Nanobody variants against a polymerase beta nucleotidyltransferase domain-containing protein

The target is the polymerase beta nucleotidyltransferase domain-containing protein from unclassified Candidatus Dependentiae.

Target sequence: MHCSIKMETKMLKNIDEKTKKKIIDLISVILPEAQIYLFGSRARQDFRQSSDIDIALNTGEMIDFGIMLEIKDVLNATNIPQKIDVVDMNLISKEMRAEIEAEGILWKK

Starting nanobody (VHH), numbered sequentially along the chain: DVQLVESGGGLVQPGGSLRLSCAASESLPSNIVMAWYRQGPGEQRELVAVIISPDDIYDADSVKGRFTISRDNAKNMVYLLMSNLRPEDTAVYYCNRIGHKPWGQGTQVTVSS

Predicted starting complex, target first:
């Protein structure tokens, strides 16, 4: 059990680079023009190894519901141990969008 | 547009095996992510297996450890090897590229005791 010392340095990556690349590549196959953000605890640098991976997508318009389901299904079928949550930035509350804009990390333009 | 034709379905006893085939009308680029889906009576279509690359294949939790997707680019074929089949695997099975909306007719798999 690690002590409660928060990892304040940015020396630890918020996610493994192989995992990050896999998520970006899979989403890009389905939505090649989507901007991809990491948000939530991993973007805030206050996460544990087991923390969810929170992903926000932006295409400039609402993403088709069937496409969003397909993205979620494919990501969750992988052997990535963390739960991956995906949201459409064009369908979330103003408050949540502001959170992502303030704290999110752009993974793909 | 590439046409995808599913085949290999049929009636099988519980515990049995089947291999489904998906024939593409022309070569599929190697970077296209292919998948198998199924739809049971009155249910929504669900993903059951996906192939990102030859070393990067996955099955859904509902079929974990029982189904294996594979791809033969030389033959323009995608396969689903199904083992230890159960009655709840009864469904129409579809092959498609991820993100593509047009669906084929699928192939019926019926697992009956």
């Amino acid at each position: 059990m690690h002590c409660s010392i928060k990892m304040e340095t940015k020396m630890l990556k918020n996610i493994d680079e192989k995992t990050k690349k896999k998520i970006i590549d899979l989403i890009s196959v389905i939505l090649p023009e989507a901007q991809i953000y990491l948000f939530g605890s991993r973007a805030r640098q206050d996460f544990r190894q087991s923390s969810d991976i929170d992903i926000a997508l932006n295409t400039g318009e609402m993403i088709d519901f069937g496409i969003m389901l397909e993205i979620k299904d494919v990501l969750n079928a992988t052997n990535i141990p963390q739960k991956i949550d995906v949201v459409d930035m064009n369908l979330i509350s103003k408050e949540m969008r502001a959170e992502i804009e303030a704290e999110g990390i752009l993974w793909k333009k | 547009d590439v046409q995808l034709v599913e085949s290999g379905g049929g009636l099988v006893q519980p515990g049995g095996s089947l291999r489904l085939s998906c024939a593409a009308s022309e070569s599929l680029p190697s970077n296209i992510v292919m998948a198998w889906y199924r739809q049971g009576p009155g249910e929504q279509r669900e993903l059951v297996a996906v192939i990102i690359s030859p070393d990067d294949i996955y099955d859904a939790d509902s079929v974990k450890g029982r189904f294996t997707i594979s791809r033969d680019n030389a033959k323009n074929m995608v396969y689903l090897l199904m083992s230890n089949l159960r009655p709840e695997d009864t469904a129409v099975y579809y092959c498609n590229r991820i993100g593509h909306k047009p669906w084929g007719q699928g192939t019926q798999v019926t697992v009956s005791s």

All structures and effects are computed rather than measured, with each outcome drawn from a comparison of predicted interfaces.

Mutant 1. I98R puts a long, positively charged side chain in place of a hydrophobic one in the binder's CDR3. The starting design, the first incumbent, has no reliable placement on the target, so I98 has no assignable contacts. The replacement is predicted to impair binding. The mutant's placement is also uncertain, leaving the loss unexplained.

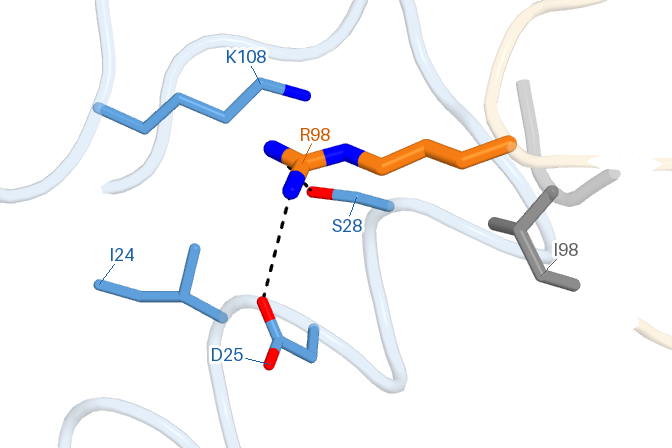
I98R near target I24, D25, S28 and K108, with the old binder laid onto the new pose (old side chain gray, new one orange, target residues blue). These views use one predicted model apiece and draw its polar contacts as dashes; only those that persist from model to model count as bonds in the text.

Mutant 2. Y58W enlarges an aromatic residue in CDR2 whose partners on the target are unknown. In the model, this seems to hurt binding. No dependable pose emerges with the larger ring, and the starting design is kept.

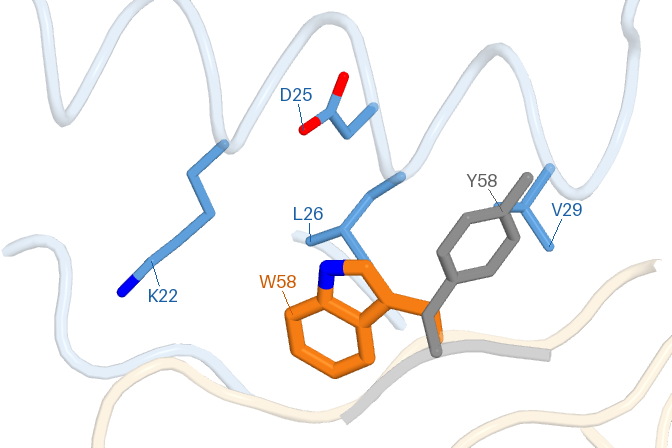
Y58W with target K22, D25, L26 and V29, the old binder superposed on the new pose.

Mutant 3. Y58I exchanges the same tyrosine, still without defined contacts, for a branched aliphatic residue. Grafting it onto the incumbent loosens the predicted grip on the target. The complex remains unresolved, so no structural reason can be given.

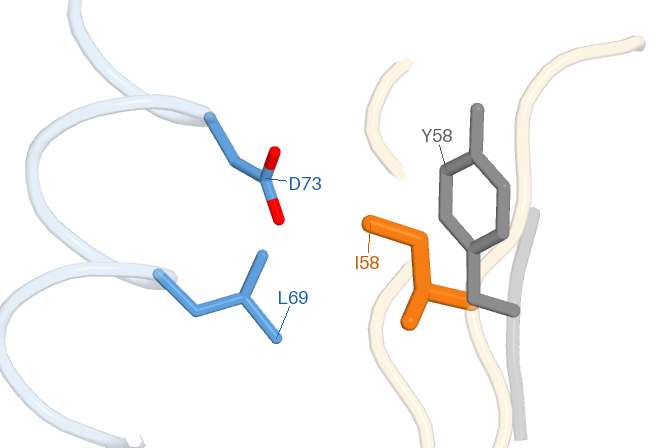
Y58I with target L69 and D73, the old binder superposed on the new pose.

Mutant 4. V33N places a polar amide in CDR1, where the valine has no established partner. It renders the binder less potent in predicted binding. Losing hydrophobic surface may be costly, but the pose is too uncertain to confirm this.

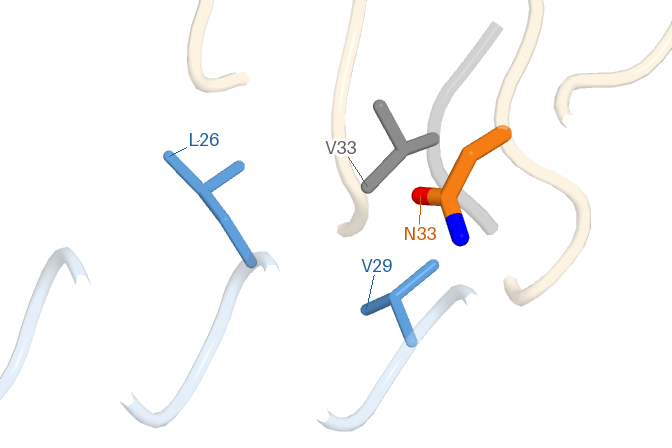
V33N with target L26 and V29.

Mutant 5. G99E adds an acidic side chain to a CDR3 glycine whose contacts are undetermined. The replacement impairs computed binding. Glycine permits backbone shapes that other residues disfavor, which may matter here, although neither design is placed well enough to tell.

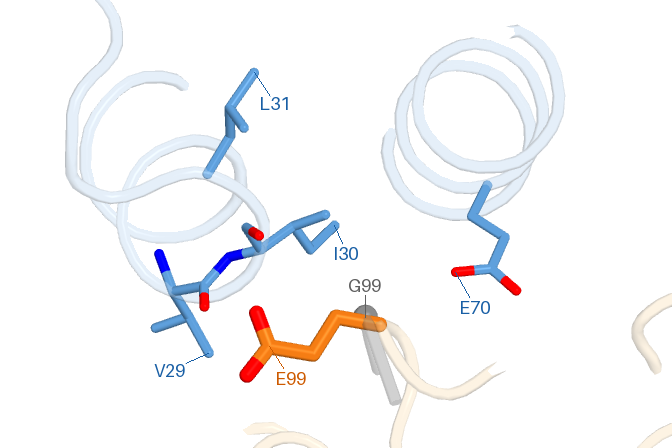
G99E with target V29, I30, L31 and E70.

Mutant 6. D56Y trades a CDR2 carboxylate, with no identifiable partner in the incumbent, for a neutral aromatic ring. The change appears to hurt modelled binding. Without a trustworthy pose, the lost charge cannot be separated from the added bulk as a cause.

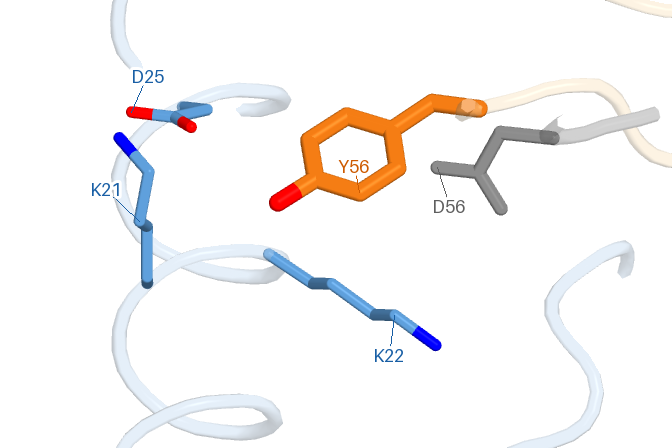
D56Y with target K21, K22 and D25.

Mutant 7. G99Y installs a large ring at the CDR3 glycine, whose surroundings in the complex remain undefined. Added to the incumbent, it is expected to loosen the hold on the target. The mutant finds no convincing placement, so contacts offer no explanation.

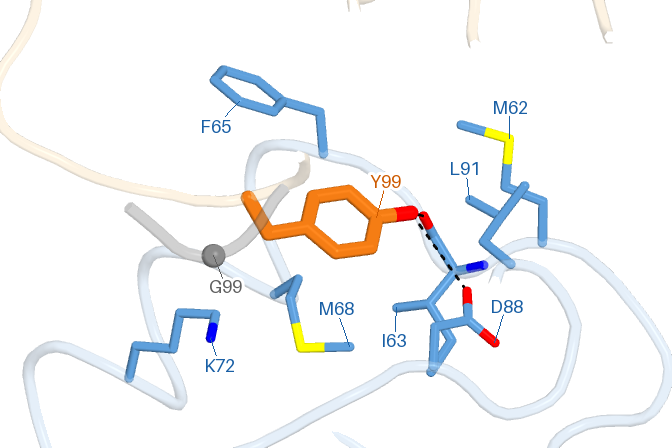
G99Y with target residues including M62, F65, M68 and K72, the old binder superposed on the new pose.

Mutant 8. G99N gives that same unplaced glycine a small polar side chain. It makes the nanobody a weaker predicted binder. The pose is again unreliable, but losses with acidic, aromatic and amide residues suggest a preference for glycine itself.

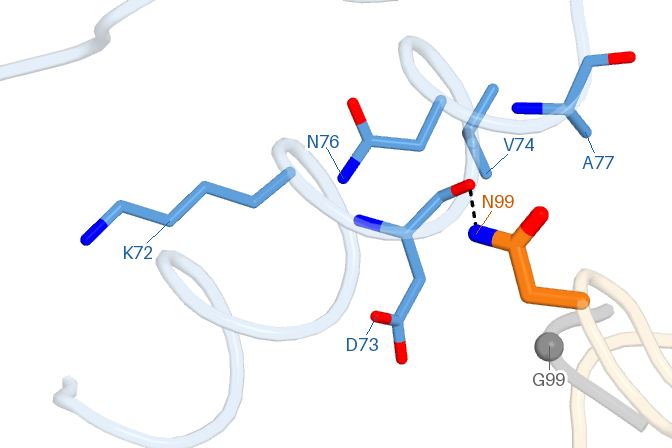
G99N with target K72, D73, V74, N76 and A77, the old binder superposed on the new pose.

Mutant 9. Y58H substitutes a smaller imidazole ring for the CDR2 tyrosine, which has no assignable contacts in the starting design. The replacement improves predicted binding, and this mutant becomes the incumbent. The complex now has a credible pose, in which H58 rests against target A77, T78 and N79 and hydrogen-bonds to the A77 backbone. A compact polar ring probably suits this junction of helix and loop better than tyrosine, tryptophan or isoleucine does.

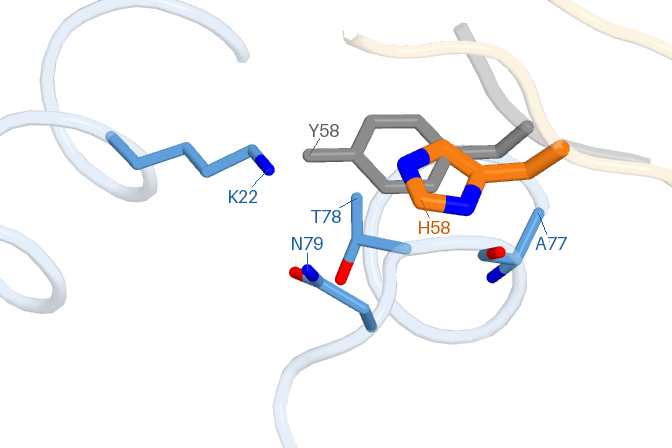
Y58H with target K22, A77, T78 and N79.

Mutant 10. I98L moves the branch point of a CDR3 side chain that, in the new incumbent, lies against target V29, I30 and V74. It seems to help modelled binding and is carried forward with Y58H. L98 keeps those contacts and also reaches target E70, suggesting that leucine's shape better fits this largely hydrophobic helical surface. Elsewhere, the backbone of binder L47 gains a hydrogen bond to target D73, while H58 loses its bond to target A77, which therefore appears dispensable.

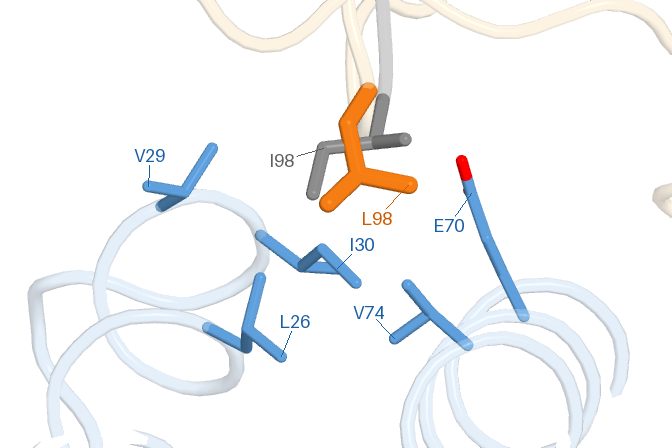
I98L with target L26, V29, I30, E70 and V74.

Mutant 11. G99R introduces a long basic side chain at the glycine, whose backbone hydrogen-bonds to target E70 in the incumbent. It renders the binder far less potent in the prediction. The complex is no longer reliably defined. Any attraction to the acidic E70 is presumably outweighed by crowding or by strain in the loop.

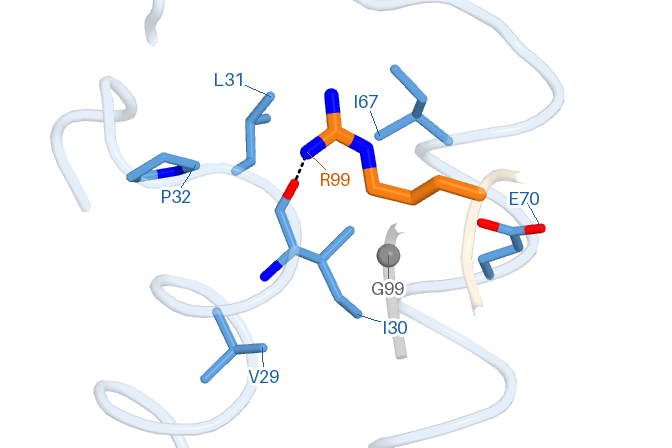
G99R with target V29, I30, L31, P32, I67 and E70.

Mutant 12. G99I places a branched hydrophobic residue at the same backbone contact with target E70. The replacement severely impairs computed binding. Again the model cannot place the binder with confidence. Since nonpolar and charged residues both fare badly, space or backbone geometry is a likelier constraint than polarity.

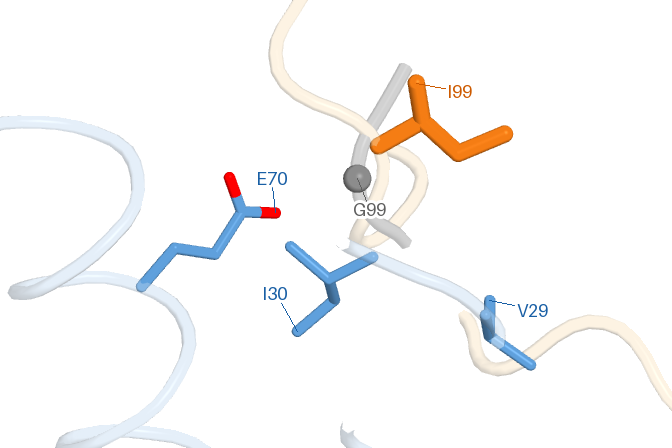
G99I with target V29, I30 and E70.

Mutant 13. D56E lengthens by one methylene the CDR2 side chain that forms a salt bridge with target K22. The change seems binding-neutral in the model, and the incumbent retains D56. E56 makes the same salt bridge, probably because the flexible lysine can meet a carboxylate at either distance.

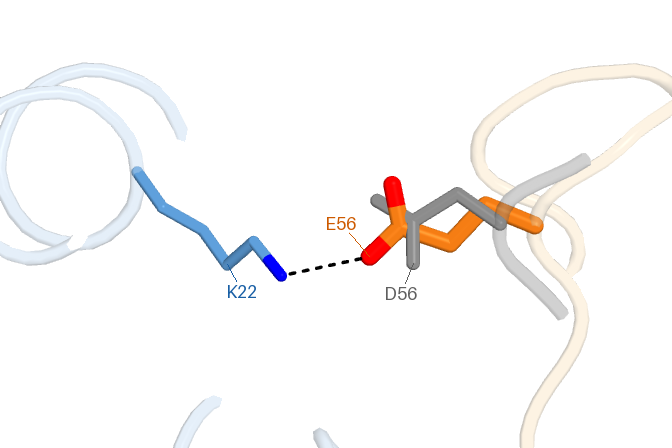
D56E with target K22.

Mutant 14. K101R exchanges one basic residue for another in CDR3, where the lysine makes no lasting contact with the target. Grafting it onto the incumbent tightens the predicted grip, and it is kept alongside Y58H/I98L. R101 forms a salt bridge with target E70. Because the charge is unchanged, the gain likely reflects the reach and hydrogen-bonding geometry of the guanidinium group.

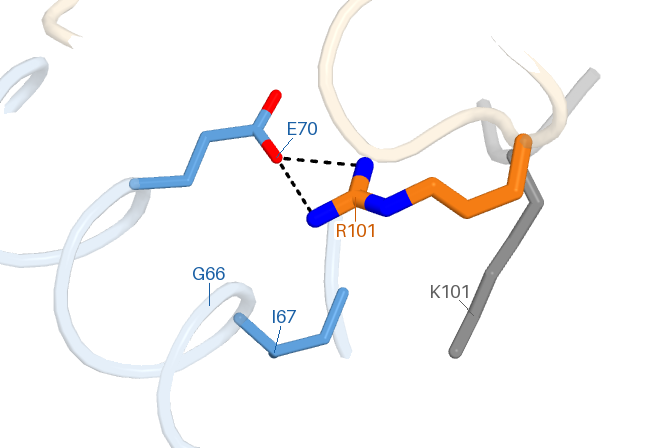
K101R with target G66, I67 and E70.

Mutant 15. G99N is now made in the Y58H/I98L/K101R background, where the glycine backbone still bonds to target E70. It leaves the nanobody a much weaker predicted binder. The well-defined pose is lost, suggesting that the retained replacements do not help the loop accommodate asparagine.

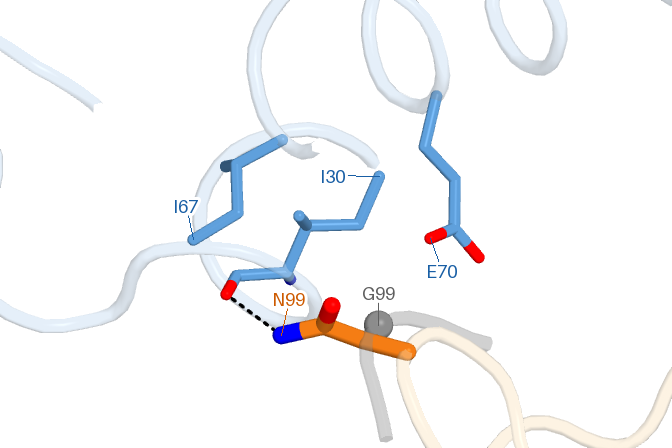
G99N with target I30, I67 and E70.

Mutant 16. G99S adds only a hydroxymethyl group to the glycine that bonds to target E70. The replacement greatly impairs modelled binding. S99 preserves the backbone bond and touches target I30, but binder L47 loses its hydrogen bond to target D73, and binder V50 loses contact with target V74. Even a small side chain may shift the binder enough to disturb contacts outside CDR3.

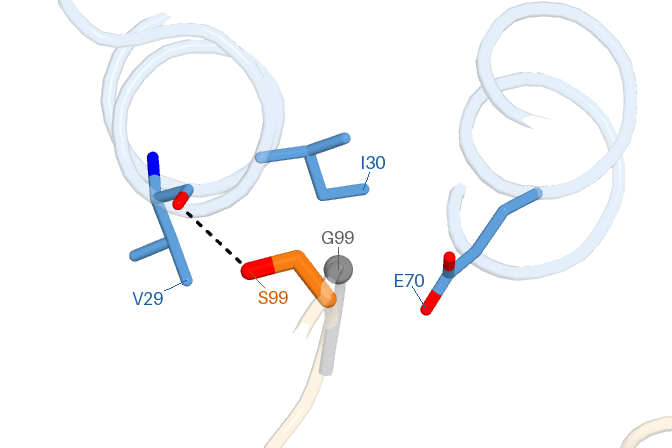
G99S with target V29, I30 and E70.

Mutant 17. D59V replaces a CDR2 aspartate that only grazes target A77 with a branched nonpolar residue. It appears to hurt predicted binding badly and is not kept. V59 is just as marginal to A77, while binder V33 gains contact with target V29 and the bond between binder L47 and target D73 disappears. Local contacts do not explain so large a loss, which may arise indirectly from a change in the binder's shape or seating.

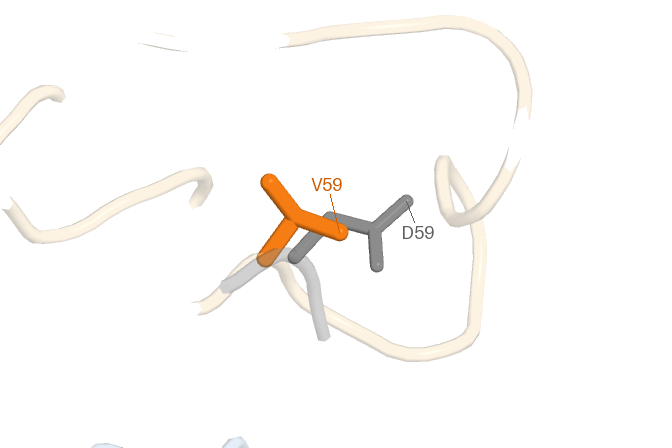
D59V, with no target residue close enough to be drawn.

The best design in the series is Y58H/I98L/K101R, which ranks far above the start in predicted binding and has a confidently modelled interface.

Final sequence: DVQLVESGGGLVQPGGSLRLSCAASESLPSNIVMAWYRQGPGEQRELVAVIISPDDIHDADSVKGRFTISRDNAKNMVYLLMSNLRPEDTAVYYCNRLGHRPWGQGTQVTVSS

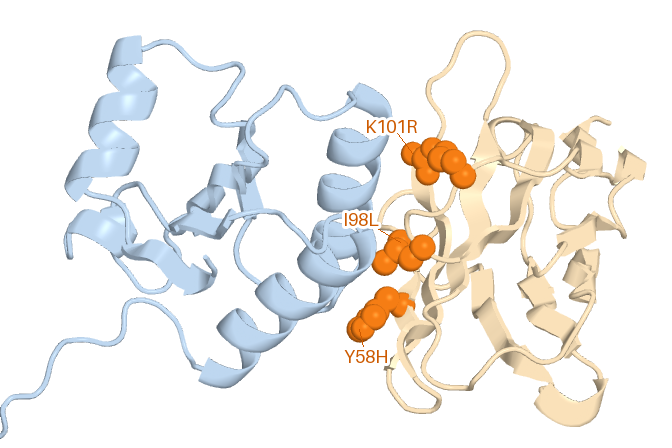
The final complex, with the target pale blue, the binder pale orange and the side chains of Y58H/I98L/K101R as orange spheres.

The predictions favor a binder that covers the target's hydrophobic helical patch and pairs with the charges around it. Target E70 is central, forming hydrogen bonds with binder Y37 and the G99 backbone and a salt bridge with R101, where arginine is preferred to lysine. Binder position 98 suits an aliphatic residue, leucine over isoleucine, against target V29, I30 and V74. In CDR2, the model favors a compact histidine at 58 beside target A77 to N79, and either aspartate or glutamate at 56 opposite target K22.

Binder Q44 against target L69, L47 against D73 and V74, V50 against V74, and I52 against L26 complete the modelled interface. Like Y37, these binder residues are not varied, so their best side chains are unknown.

The predictions argue most consistently against adding a side chain at binder G99, where every replacement tried does worse, including serine. They strongly disfavor valine at 59, despite that position's slight contact with the target. Arginine at 98, tryptophan or isoleucine at 58, tyrosine at 56 and asparagine at 33 are also disfavored, though on the weaker evidence of complexes without a reliable pose.